# Tuning a helical minibinder against an archaeal DUF5615 protein

The starting design is an 88-residue minibinder that rests its first and third helices against the C-terminal region of its target, a DUF5615 domain-containing protein from Archaea.

Target sequence: MEERFLLDENVPVSIIEFLRRKGFQARRVTEAAGRGVSNGHVVDLAARSGEVILTLDSDFLIPRFNQTTKVIVVDVHPRTPPVVTQLLERYLEDCLSLLKTTKVVRVTKTGPILAENQ

Starting binder: MSPEEVKKKLMKQNRILHEYIEEKEENKDDPKELKKLKKKYMKELKKVLNKVDKELAKLVKRIGKNNKEAKGLKEMFKVIMKRYKKLA

Predicted starting complex, target first:
Amino acid sequence: MEERFLLDENVPVSIIEFLRRKGFQARRVTEAAGRGVSNGHVVDLAARSGEVILTLDSDFLIPRFNQTTKVIVVDVHPRTPPVVTQLLERYLEDCLSLLKTTKVVRVTKTGPILAENQ
Amino acid sequence: MSPEEVKKKLMKQNRILHEYIEEKEENKDDPKELKKLKKKYMKELKKVLNKVDKELAKLVKRIGKNNKEAKGLKEMFKVIMKRYKKLA
């Protein structure tokens, strides 16, 4: 079954097209709920829909934001579309494999990183 | 070993791999320190990952290879082992 993604406001817009080319359904928080939506609201939205949150905001590593939903936190600099796309091309499948047994994956240029207290 | 114990060990090894990568970058210009770091981290990582491989095989045999938890742990192991091998 293909995963469905909810893209946080700060994720480059081109990432939605990248995900769709890979065969995933994807939508942006801004399309679903508008601008300036709180992290808690993003979590509630994703939890109700069964979506995986894709975000650049490391606040989603805080446990209260990943108890009811699965989250991929992209931790890379610069945060430009080519860099984010290249990272996801390399590691997205690994992140999804890890999310079968975990709730949150932080992906860096050296690979996915798991928080121990999940 | 239980599924939860396997998961916790794998998550710890992932963190240790990250620590090693960070220390490598901090010492990238010191060949002697890099050799020492590789010895320090990679021997213990190999030992633990080999143990987890064996325990995971026992777990899979016990609860069935089609069990969702077993499948997930096998995928987690595969990802972490791939990262380990890239550094070896």

Binder helix 1 follows the target strand P112–L114 and nearby loops, with N14 hydrogen-bonding to the strand's backbone. On helix 3, binder M76 and V79 cover target L98, while E75 and K82 form salt bridges with target K100 and D94, respectively.

Every structure and binding outcome here is computed, not measured. Each design is built from and compared with the template, meaning the best design so far.

## 1. M11T+L73Y+V79M

M11T+L73Y+V79M makes predicted binding far worse, and no reliable pose emerges. In the template, binder M11 lies against target L114, E116 and Q118, L73 grazes T101, and V79 meets D94 and L98. Threonine may lack reach and the larger replacements may crowd the interface, but their effects cannot be separated.

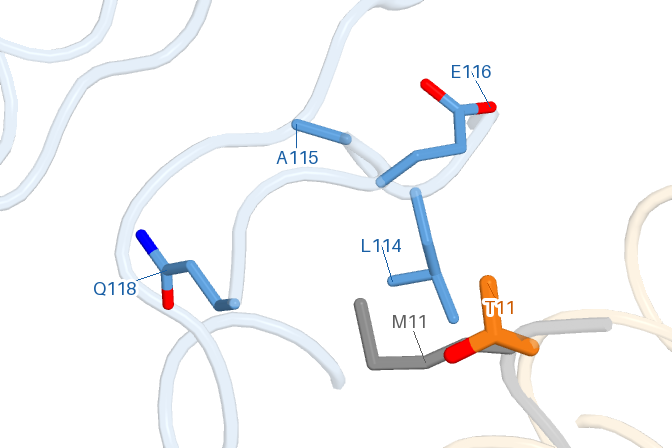
Binder M11T beside target L114, E116 and Q118, with the old side chain gray, the new one orange and target residues blue. Throughout, dashed lines are the polar contacts of just the one model drawn; only those that persist from model to model count as bonds in the text.

## 2. N14D+R15E+L73V

Carrying N14D+R15E+L73V, the binder is expected to bind far less readily. Binder D14 keeps the backbone hydrogen bond to target L114 but loses the one to P112, and V73 no longer reaches T101. R15E removes the salt bridge to target E116, which the added negative charges may also repel.

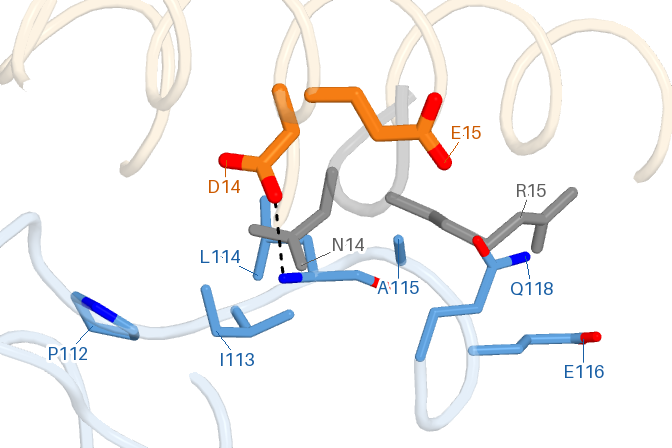
Binder N14D+R15E along target P112, L114 and E116.

## 3. P3A+E75K

With P3A+E75K introduced, modelled affinity falls sharply and the binder's placement becomes uncertain. Binder P3 has no lasting contact in the template, whereas E75 hydrogen-bonds to target S97 and pairs with K100. A lysine facing K100 plausibly turns attraction into repulsion.

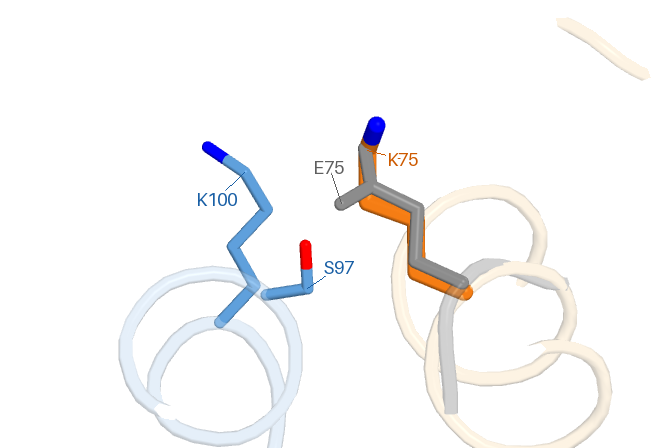
Binder E75K opposite target S97 and K100.

## 4. L73Y+K86R

L73Y+K86R is predicted to make binding much worse. Binder Y73 presses on target T101, which leucine only brushes, but binder M11 loses target E116. The new R86 sits near target R90, so like-charge repulsion may contribute.

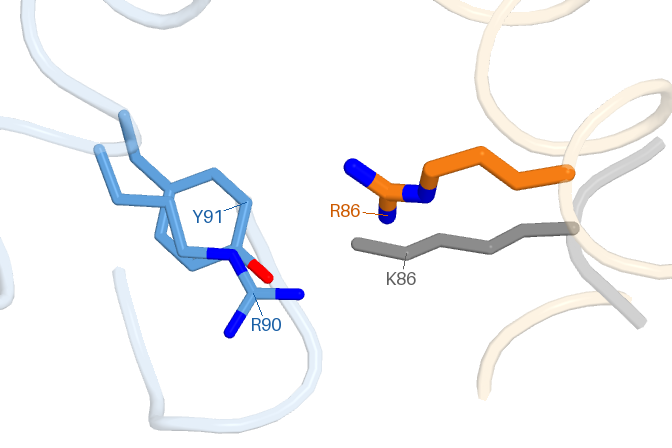
Binder K86R near target R90 and Y91.

## 5. M76N+R83F

After M76N+R83F, the binder is predicted to engage far less readily, with no dependable pose. In the template, binder M76 covers target L98, and R83 hydrogen-bonds to the backbone of T110 and P112. Asparagine is a poor partner for leucine and a phenyl ring cannot make those bonds, so either swap could be responsible.

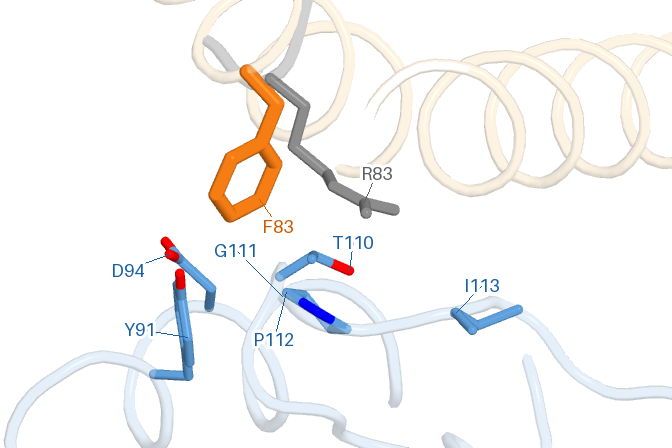
Binder R83F near target T110, G111 and P112.

## 6. M11K+L17A

With M11K+L17A in place, computed affinity falls. Binder K11 still touches target L114 and hydrogen-bonds to the Q118 backbone, but gives up methionine's packing against E116 and Q118. Binder R83 also loses target T110 and G111. Position 17 stays off the interface, so any effect there is probably indirect.

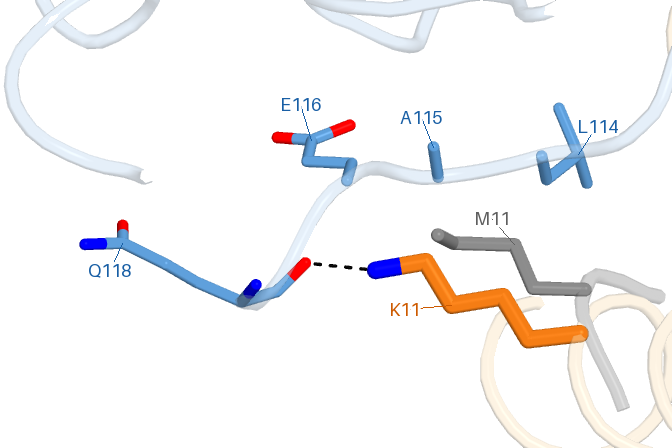
Binder M11K beside target L114, E116 and Q118.

## 7. N14Y+I21L+E69D

N14Y+I21L+E69D improves predicted binding, and this design becomes the template. Binder Y14 keeps the hydrogen bond to the backbone of target P112, drops the one to L114, and nestles against L98, P112 and L114. An aromatic ring covering this nonpolar patch is the likeliest explanation, though it is not tested alone. Binder L21 only skims target T110, and D69 makes no steady contact.

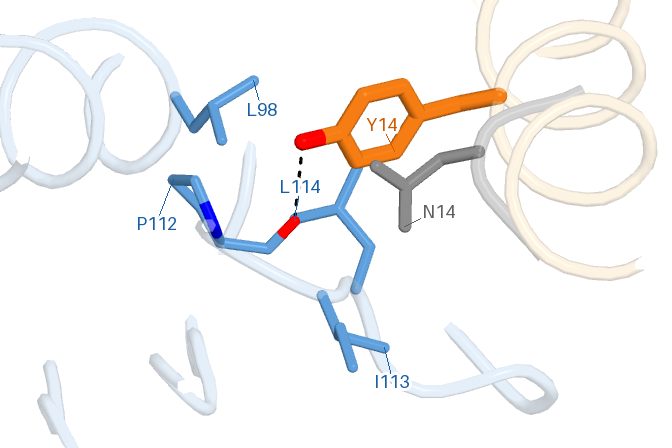
Binder N14Y among target L98, P112 and L114.

## 8. M11K+E25D+E75D

Given M11K+E25D+E75D, the binder is expected to bind much less readily. Salt bridges appear from binder K11 to target E116 and from D25 to K109. However, the shorter D75 loses target S97 while keeping K100, and binder R15 stops packing against E116. Extra charge pairs evidently do not guarantee a better interface.

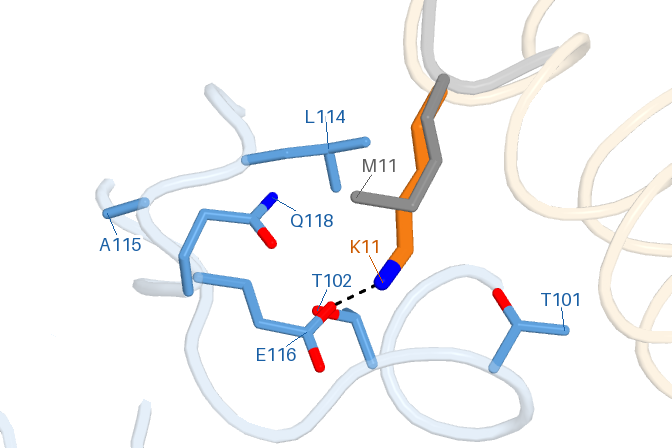
Binder M11K near target L114, E116 and Q118.

## 9. K7R+R83E

With K7R+R83E introduced, predicted affinity drops steeply and the binder sits differently. The two positions roughly trade partners: binder residue 7 moves from target T101 to T110–P112, and residue 83 goes the other way. Glutamate cannot donate arginine's hydrogen bonds, which may help unseat the original arrangement.

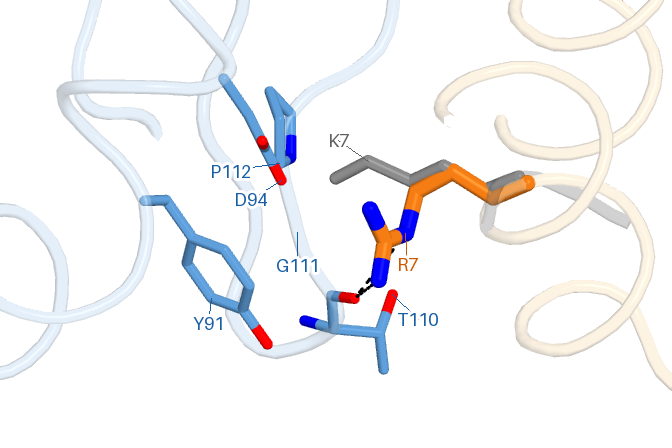
Binder K7R near target T110, G111 and P112, with the old binder laid onto the new pose.

## 10. L21I+L73E

L21I+L73E makes modelled binding better, and both swaps enter the template, restoring the original I21. Binder positions 21 and 73 still only graze target T110 and T101, so their own contacts do not explain the gain. Elsewhere, binder M11 picks up target L114, H18 picks up T110, and R15 exchanges packing against E116 for a hydrogen bond to the A115 backbone.

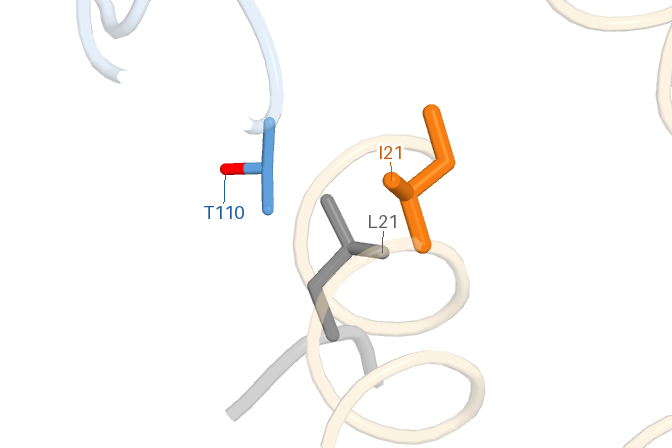
Binder L21I beside target T110.

## 11. R15Q+E22D

Carrying R15Q+E22D, the binder is predicted to bind less readily. Binder D22 gains a hydrogen bond to target T110, but Q15 loses the one to the A115 backbone and has no steady partner. Arginine's reach may be worth more than the new bond.

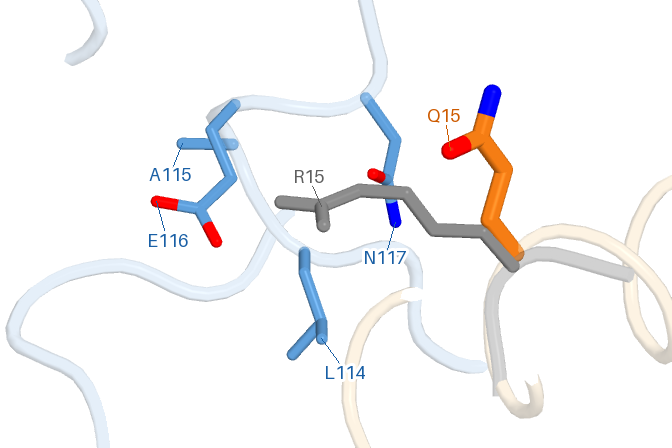
Binder R15Q near target A115 and E116.

## 12. K7T+Y14M+E25H

With K7T+Y14M+E25H, computed affinity falls a long way and the pose is unresolved. The swaps replace binder K7, bonded to the backbone of target T101, the Y14 ring over L98, P112 and L114, and E25, which leans on T110. Losing the ring is a plausible cause, but any of them may matter.

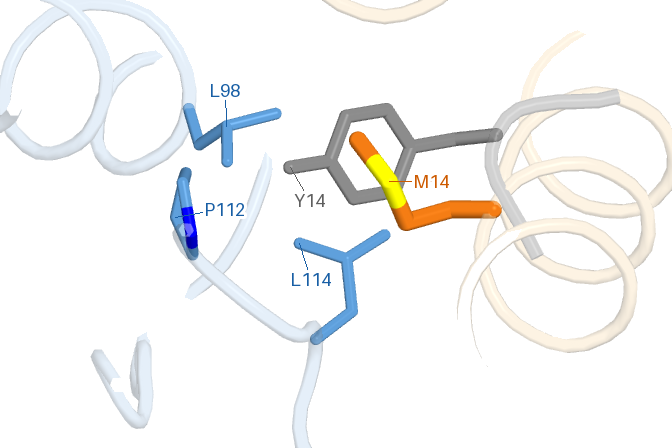
Binder Y14M among target L98, P112 and L114.

## 13. M11Y+I21H

M11Y+I21H makes predicted binding far worse, leaving no trustworthy placement. In the template, binder M11 fits against target L114 and Q118, while I21 hardly reaches T110. A rigid ring may not fit where flexible methionine does, although histidine could share the blame.

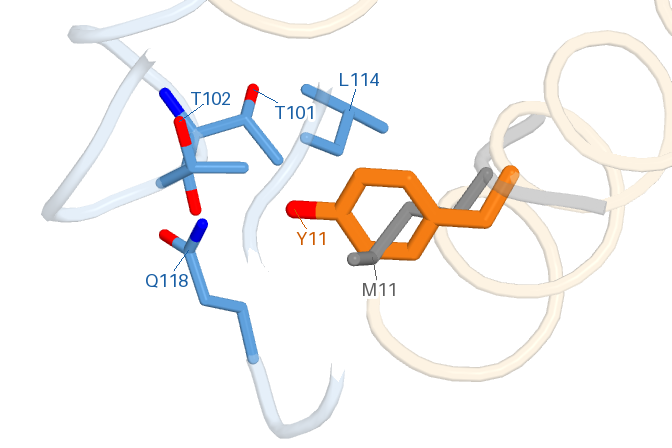
Binder M11Y near target L114 and Q118, with the variant laid onto the earlier design's pose.

## 14. E22R+E75A

After E22R+E75A, the binder is expected to bind about as before, and the template stays. Binder A75 still touches target S97, without glutamate's hydrogen bond or its contact with K100. R22 gives up faint contacts with target T110 and I113. The glutamate at 75 thus appears dispensable.

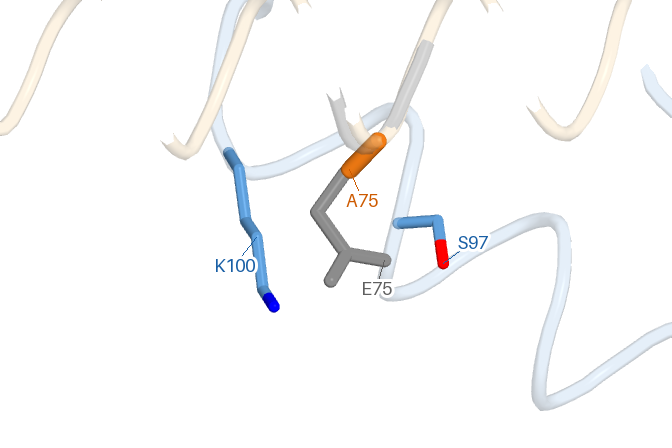
Binder E75A opposite target S97 and K100.

## 15. R15N+V79N

With R15N+V79N introduced, modelled affinity falls heavily and no convincing pose remains. Asparagine is probably too short to reproduce binder R15's bond to target A115. At binder position 79, it puts a polar amide where valine meets target D94 and the nonpolar L98.

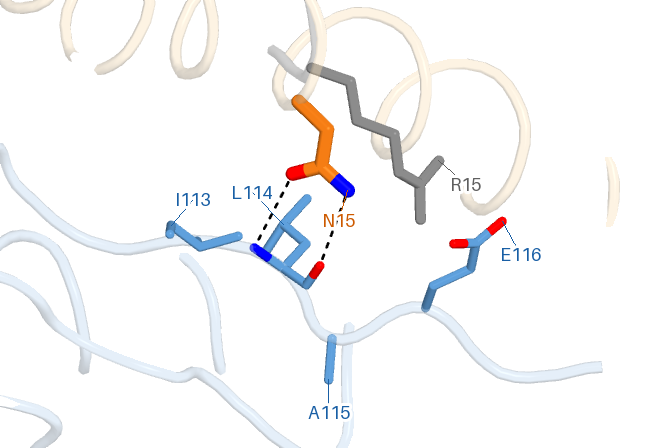
Binder R15N near target L114, A115 and E116.

## 16. E22D+K82Y

E22D+K82Y is predicted to weaken binding greatly. Binder D22 again hydrogen-bonds to target T110, but Y82 forfeits the salt bridge to D94. Binder M11 and R15 also lose target Q118 and A115. The drop exceeds that of design 11, which shares E22D, suggesting that K82 matters.

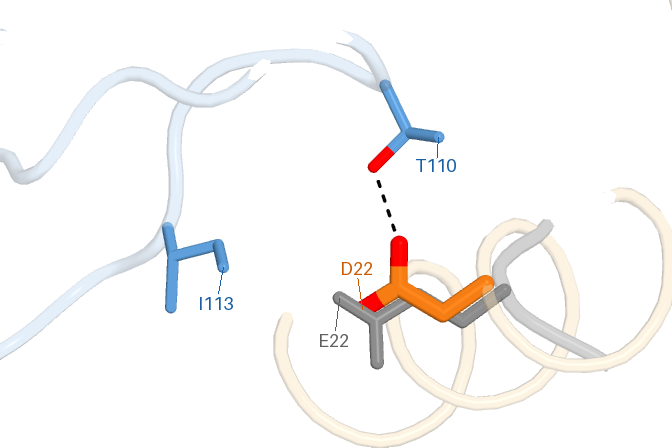
Binder E22D beside target T110 and I113.

## 17. V79P+R83M

Given V79P+R83M, the binder is expected to bind far less readily, and its position is unclear. Proline may distort helix 3 just where binder V79 meets target D94 and L98. Methionine, meanwhile, cannot replace binder R83's hydrogen bond to the backbone of target T110.

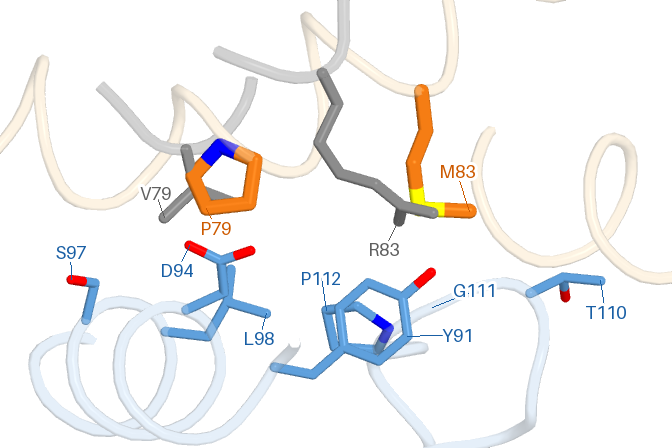
Binder V79P+R83M near target D94, L98 and T110.

## 18. E44G+E75A

With E44G+E75A in place, predicted affinity rises, and this design becomes the template. Binder A75 again keeps only its packing against target S97, and G44 on helix 2 has no steady target contact. The contacts do not explain the gain, and since design 14 also carries E75A without improving, alanine alone cannot be credited.

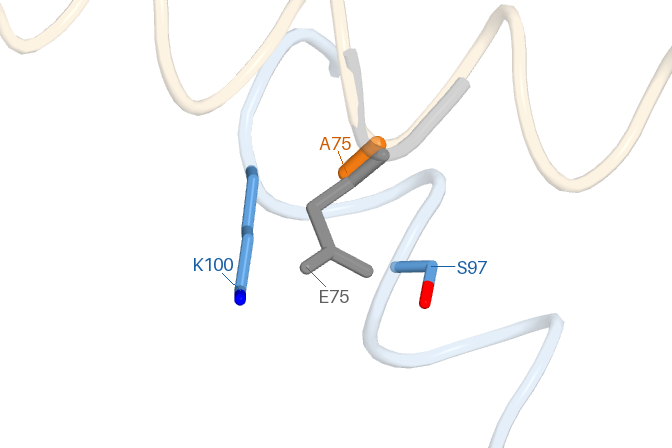
Binder E75A beside target S97 and K100.

## 19. I21V+E25T+M76Q

I21V+E25T+M76Q makes computed binding much worse, with no well-defined pose. In the template, binder M76 lies among target L98, T101 and L114, a largely nonpolar site that probably suits glutamine poorly. The other swaps shorten side chains near target T110 and may add to the loss.

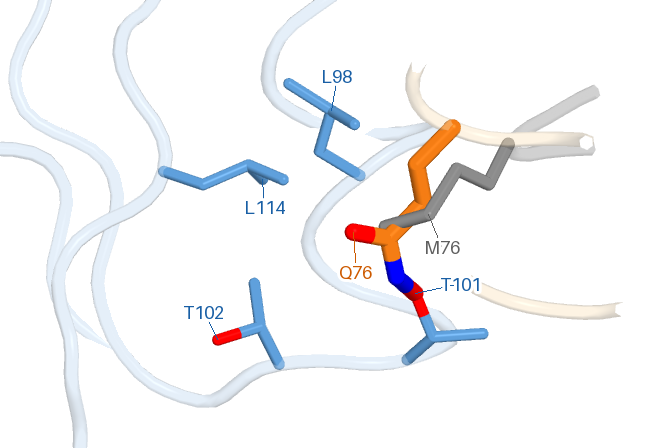
Binder M76Q among target L98, T101 and L114.

## The resulting binder

Design 18 is the best overall. It differs from the start by N14Y+E44G+E69D+L73E+E75A and is predicted to bind far better, through a confidently modelled interface.

Final binder: MSPEEVKKKLMKQYRILHEYIEEKEENKDDPKELKKLKKKYMKGLKKVLNKVDKELAKLVKRIGKNNKDAKGEKAMFKVIMKRYKKLA

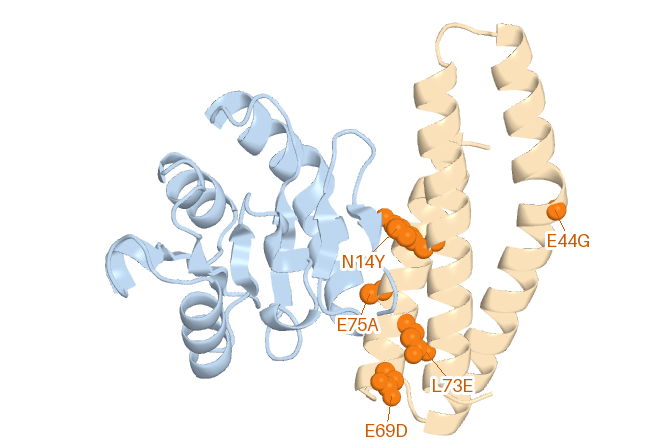
The whole final complex, with the target pale blue, the binder pale orange and side chains that differ from the start as orange spheres.

## What this target wants

The predictions favor nonpolar cover over target L98, P112 and L114, supplied by tyrosine at binder position 14, flexible methionines at 11 and 76, and a compact valine at 79. Around that core they favor long, basic side chains: binder K7, R15 and R83 reach the target backbone at T101, A115 and T110, and K82 pairs with D94. Binder H18 and E25 add packing at target T110, and alanine suffices at binder position 75.

Because the swaps always come in groups, the lessons for single positions are inferences. The predictions argue against polar replacements at binder positions 11, 76 and 79, a bulky ring at 11, proline within helix 3, and removing the basic anchors. Positive charge facing target K100 or R90 also looks unfavorable, as does giving up established contacts for new polar bonds at the rim.